Residue replacements in a minibinder against a late embryogenesis abundant protein

The target is a late embryogenesis abundant protein from Enterobacterales.

Target sequence: MNAFKTLFLSALLVSTGVLADSSTHTGSLKNQASQQAEKISNRAEEAAHKAEHRIEEKQQQAENRLRNGGEVSTTDKVKEDAQKAWNRTKETTEKAWNRTKEAAQQAGDAVSEKVSE

Starting minibinder: VDEEEVRKFVELVAAKLAKRYNLSSEAVEKLTSGALEAVEASDEDDRSLDEVEDEVVEVFIDDIFEIMEESS

Structure prediction before any mutation:
Amino acid sequence: MNAFKTLFLSALLVSTGVLADSSTHTGSLKNQASQQAEKISNRAEEAAHKAEHRIEEKQQQAENRLRNGGEVSTTDKVKEDAQKAWNRTKETTEKAWNRTKEAAQQAGDAVSEKVSE
Amino acid sequence: VDEEEVRKFVELVAAKLAKRYNLSSEAVEKLTSGALEAVEASDEDDRSLDEVEDEVVEVFIDDIFEIMEESS
């Protein structure tokens, strides 16, 4: 199924390259603007999550030091390092997922532009 | 990355963090102007939004802690 849609999309893109209709051009610009807005929104969500993770990490470290009289216990350090690693994994996973969704949206928009001509 | 995209990005991140930490509109203005000033000061025009992201995050973290200290 995906291979058929990919082949069909490629053939349509070559045909549309002739640009026989100015309304096609206007529709493509709207899709490009929508794709760019979605990318900016995804980047902002990624950045916000990074900032939240960093703030929580710093707050937990400060709280642990206060509880232990300024020292970080071996157990707390292990937990802090594990939380940091998990947060980095979540951030990398979110980024990869958003890049995949963005690529799928671009491919889907290209097919839609061809069909509505 | 053009200046419009960076501004939209910075504004969106500031809004999300303001909702998360119940920041005032004045605090949001501080976050936004501080991050834009930092990005402009780096004097590199051809960076991608991804490259700008880490710089903006670091500025926001510092400013949020400063805001929290002022309100405590």

All structures and binding outcomes described here come from computation rather than experiment.

The first candidate combines L17V and E53K. Binder Leu17, on helix 1, rests against target Ala48 and Ala51. Binder Glu53, on helix 3, forms a salt bridge with target Lys50, hydrogen-bonds to the Ala47 backbone and lies near the like-charged Glu46. This variant is predicted to lose much of its affinity. It cannot be placed reliably on the target, so contacts cannot show whether the shorter side chain or the charge reversal is responsible.

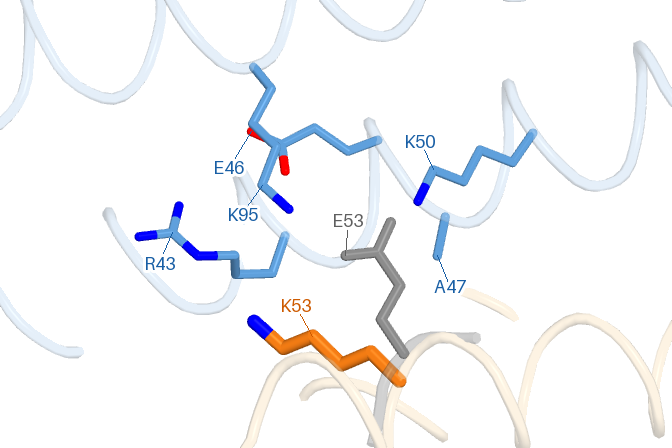
E53K laid onto the earlier pose, with the old side chain gray, the new one orange and target Arg43, Glu46, Ala47 and Lys50 blue. Each close-up shows one of several predicted models, with close polar atoms joined by dashes; the text goes by what most predictions agree on, which may be fewer bonds.

The starting design next receives K16M and E55I. Binder Lys16 lies against target Ala44, Glu45 and Ala48, while binder Glu55 has no stable target contact. Probably, the pair leaves the binder holding the target about as tightly. Met16 meets the same residues and binder Ile55 finds no steady partner. Neither replacement is retained here.

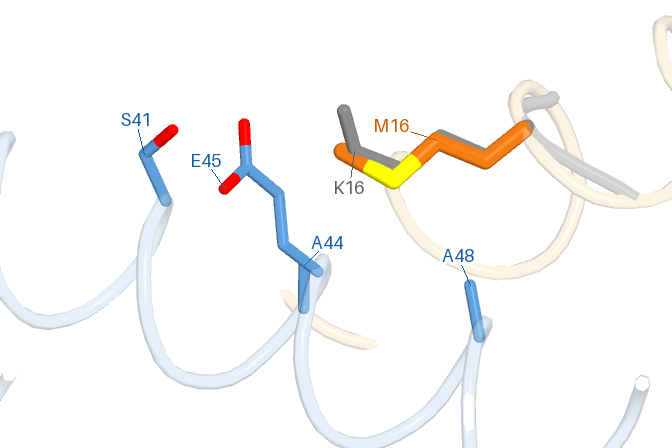
K16M near target Ala44, Glu45 and Ala48, with the old binder laid onto the new pose.

Another candidate pairs E53Q with F65L on helix 3, replacing the glutamate beside target Glu46 and Lys50 and a phenylalanine that touches target Ile55, Lys58 and Gln59. Our model estimates that the pair boosts binding, making this the best design so far. Gln53 gives up the salt bridge but hydrogen-bonds to target Glu46 and the Arg43 backbone. Leu65 keeps target Ile55 and Lys58, binder Met68 reaches target Ile55, and binder Arg20 gains a salt bridge with target Glu52. Turning a repulsion into a hydrogen bond plausibly helps, although the two replacements are not tested separately.

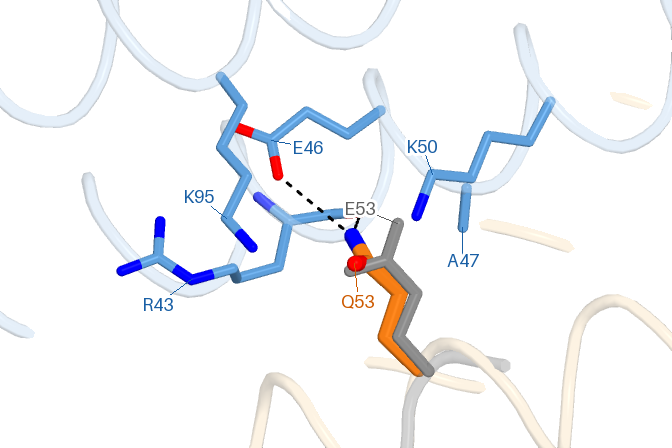
E53Q with target Arg43, Glu46, Ala47 and Lys50.

On this background, K16M alone replaces the binder lysine lying along target Ala44, Glu45 and Ala48. After K16M, the binder likely binds as before, and Lys16 stays. Methionine covers the same residues, suggesting that the hydrocarbon stem of lysine matters more here than its charge.

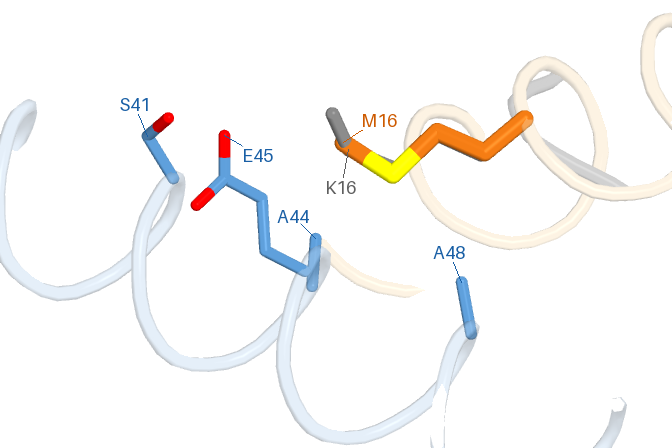
K16M with target Ser41, Ala44, Glu45 and Ala48.

R20Y replaces a helix 1 arginine that forms salt bridges with target Glu52 and Glu56. The R20Y variant is predicted to keep its affinity and is not carried forward. Tyr20 leans on Glu52 without either salt bridge, so these charge pairs may add little, or the ring may compensate for them.

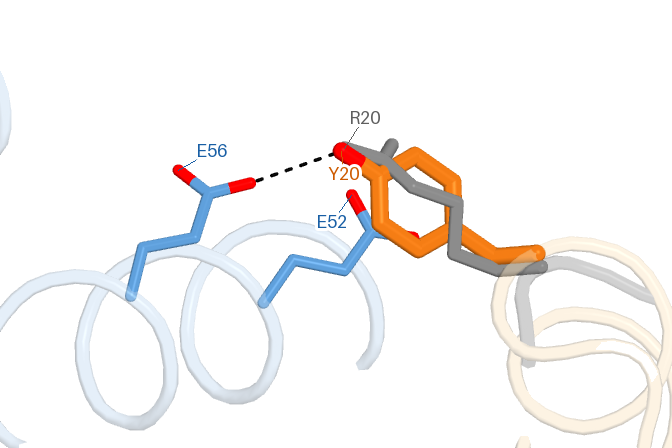
R20Y with target Glu52 and Glu56.

F9L removes a helix 1 aromatic ring that covers target Arg43, Ala44 and Ala47. Predicted binding is about as tight, and Phe9 stays. Leu9 still reaches Arg43 and Ala44, and this smaller footprint appears sufficient.

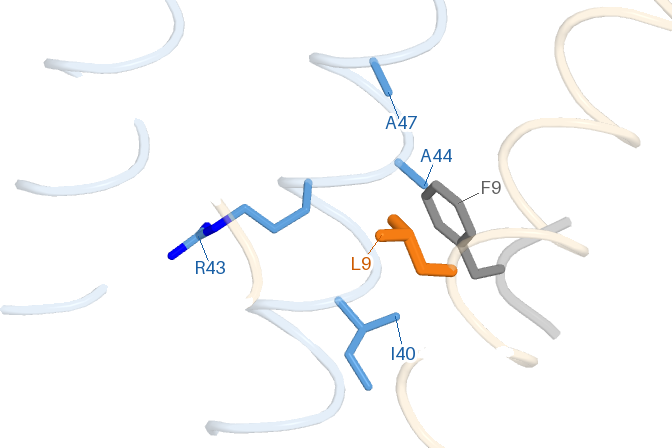
F9L with target Ile40, Arg43, Ala44 and Ala47.

E55I alone changes binder Glu55, on helix 3, which makes no lasting contact with the target. Our model estimates that E55I strengthens binding, and it joins E53Q and F65L in the best design so far. The new isoleucine also lacks a steady partner. Elsewhere, binder Gln53 gains a hydrogen bond to target Lys50 and binder Leu49 reaches target Lys39, while some other contacts lapse. The effect may be indirect, perhaps through reduced negative charge, but the contacts do not explain why the earlier pairing with K16M brings no gain.

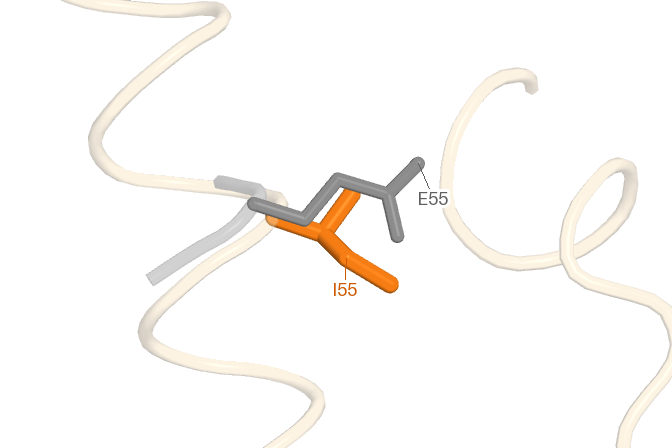
E55I, with no target residue close enough to be drawn.

A15R enlarges a helix 1 alanine that has no stable target contact. After A15R, the binder is expected to bind as before, and Ala15 stays. Arg15 does not engage the target either, consistent with a position outside the interface.

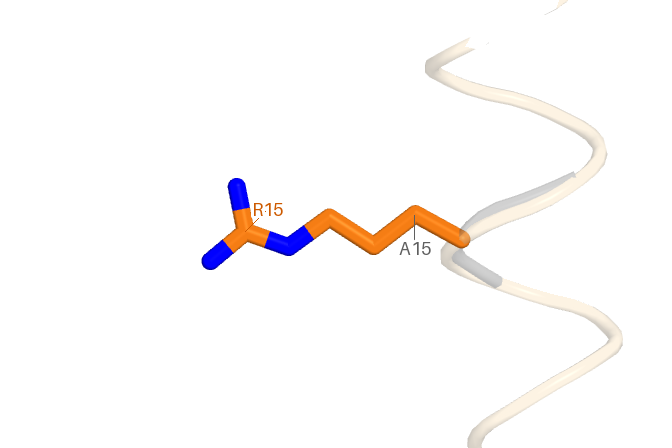
A15R, with no target residue near enough to show.

Q53L replaces the binder glutamine that touches target Ala47 and hydrogen-bonds to Glu46, Lys50 and the Arg43 backbone. The Q53L variant loses predicted affinity and is set aside. Leu53 sits against target Arg43 and Ala47, but its side chain cannot form hydrogen bonds. Nonpolar contact seems a poor substitute for an amide among these charged residues.

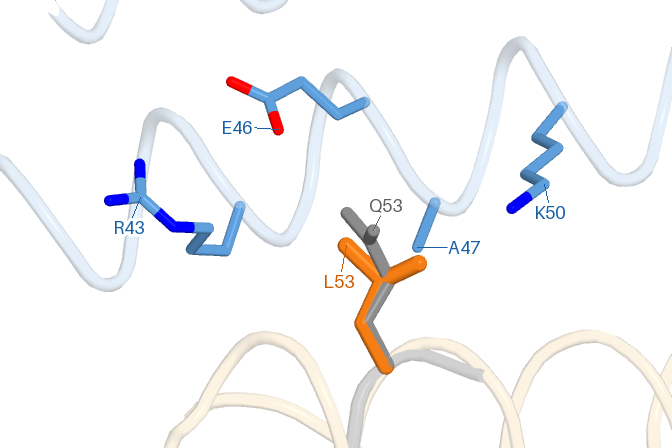
Q53L near target Arg43, Glu46, Ala47 and Lys50, with the old binder laid onto the new pose.

K16R exchanges the binder lysine beside target Ala44, Glu45 and Ala48 for another basic residue. In the model, K16R leaves binding just as tight, so Lys16 remains. Arg16 keeps Glu45 and Ala48 but not Ala44. Together with K16M, this suggests that several long side chains serve equally well.

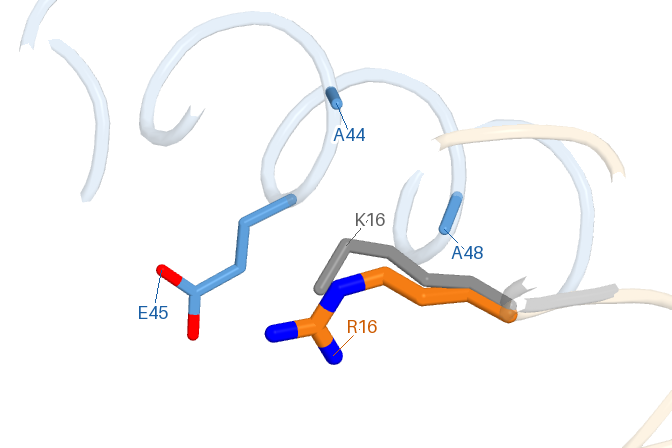
K16R with target Ala44, Glu45 and Ala48.

D54E lengthens a helix 3 aspartate that only grazes target Lys50. Our model estimates that D54E does not change binding, and it is not kept. Glu54 makes no stable target contact, so the original one probably contributes little.

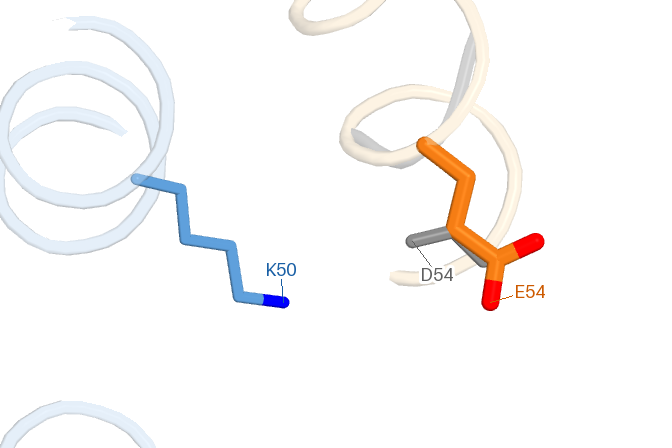
D54E with target Lys50.

The next candidate combines Y21N and L49Y. Binder Tyr21, on helix 1, lies against target Glu52 and Ile55, and binder Leu49, on helix 3, against target Lys39, Ile40 and Arg43. After these replacements, the binder is predicted to bind far more loosely, and both are discarded. Asn21 hydrogen-bonds to Glu52 but loses target Ile55, while Tyr49 touches only Arg43. Binder Asp50 trades its salt bridge with target Arg43 for one with Lys95. Lost hydrophobic contact at both ends of the interface is a likely cause, though each replacement's share is unknown.

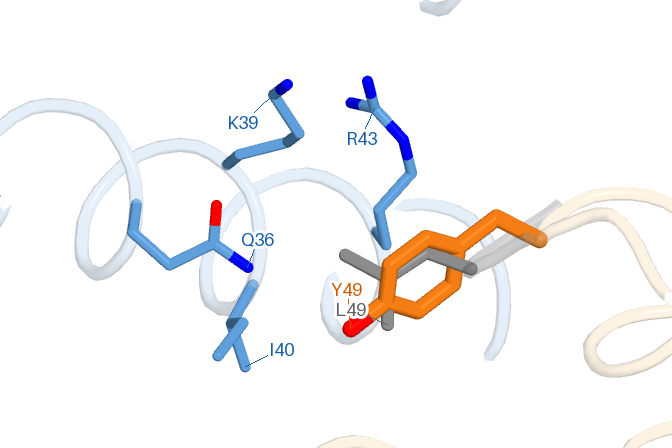
L49Y with target Gln36, Lys39, Ile40 and Arg43.

Q53H puts a ring in place of the binder amide that bonds to target Glu46, Lys50 and the Arg43 backbone. The Q53H variant is predicted to lose affinity, so Gln53 stays. His53 touches target Ala47 and Lys50 but makes none of those hydrogen bonds. Polarity alone appears insufficient without the reach and geometry of glutamine.

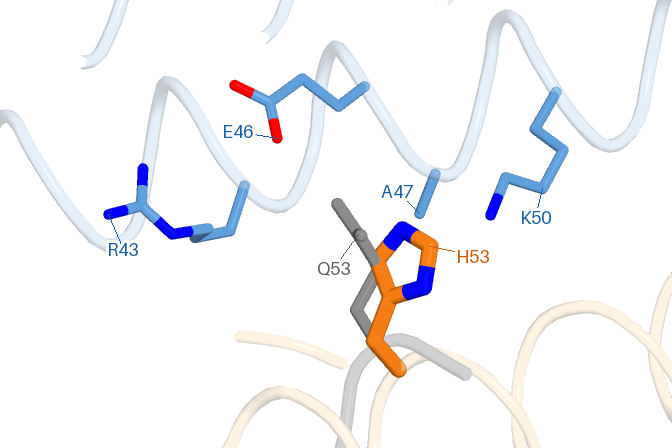
Q53H with target Arg43, Glu46, Ala47 and Lys50.

L65V shortens the binder leucine resting on target Ile55 and Lys58. Modelled binding stays about as tight, and Leu65 is retained. Val65 only brushes those residues, suggesting that close packing here is not essential.

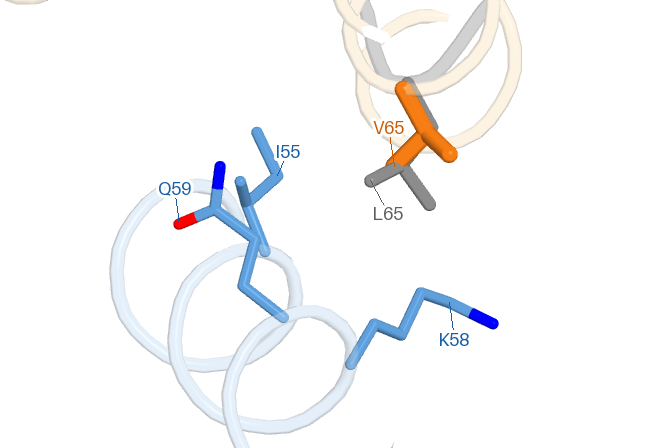
L65V with target Ile55, Lys58 and Gln59.

F9Q places a polar side chain where binder Phe9 covers target Arg43, Ala44 and Ala47. Our model estimates that binding is essentially unchanged, and Phe9 remains. Gln9 makes only glancing contact with target Ile40, Arg43 and Ala44. As with F9L, the ring seems dispensable despite its place in the interface.

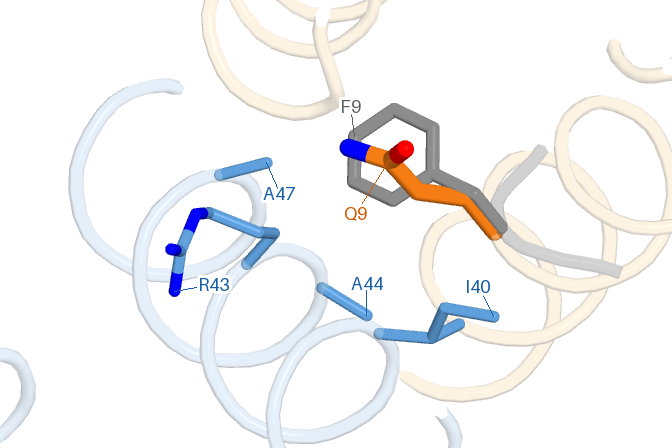
F9Q with target Ile40, Arg43, Ala44 and Ala47.

E5S and L49D are introduced together. Binder Glu5, on helix 1, hydrogen-bonds to target Gln36 and touches Ile40, while binder Leu49 meets target Lys39, Ile40 and Arg43. After both, the binder is expected to bind more loosely, and neither is kept. Ser5 preserves the hydrogen bond, and Asp49 forms a salt bridge with target Arg43 as binder Asp50 loses its own. Neither new residue touches Ile40, which may explain the loss, although their effects cannot be separated.

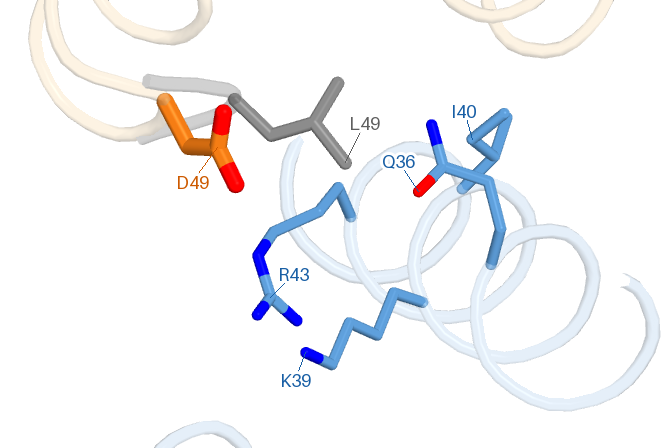
L49D with target Gln36, Lys39, Ile40 and Arg43.

The best design overall carries E53Q, E55I and F65L and is predicted to bind more tightly than the starting design.

Final sequence: VDEEEVRKFVELVAAKLAKRYNLSSEAVEKLTSGALEAVEASDEDDRSLDEVQDIVVEVFIDDILEIMEESS

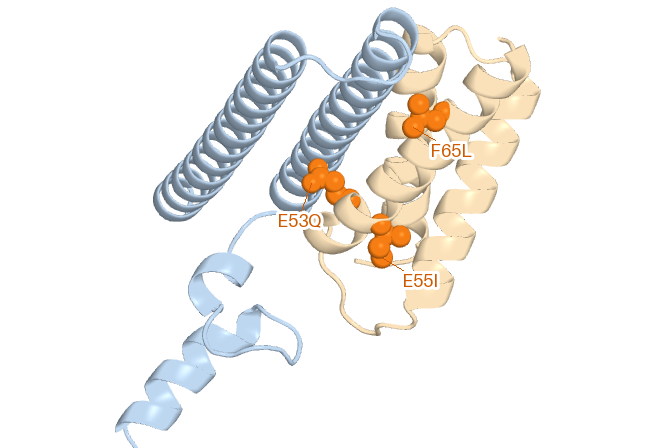
The final complex, with the target pale blue, the binder pale orange and the E53Q, E55I and F65L side chains as orange spheres.

The predictions favor a binder that lays two helices along the target's helical stretch from Gln36 to Lys58. Nonpolar binder residues Leu12, Val13, Leu17, Val57 and Ile61 cover the strip formed by target Ala44, Ala47, Ala48 and Ala51. At one end, binder Leu49 meets target Ile40 and binder Asp50 pairs with target Arg43 and Arg99. At the other, binder Tyr21, Ile64, Leu65 and Met68 surround target Ile55. The clearest preference is for glutamine at binder position 53, where a neutral amide can bond to both target Glu46 and Lys50. Alongside it, isoleucine is favored over glutamate at binder position 55.

Binder positions 9, 15, 16, 20, 54 and 65 tolerate the single replacements tried, without predicted gain. The predictions argue against leucine or histidine at position 53. Less certainly, since the evidence comes from paired replacements, they also disfavor lysine there, smaller side chains at positions 5, 17 and 21, and tyrosine or aspartate in place of Leu49.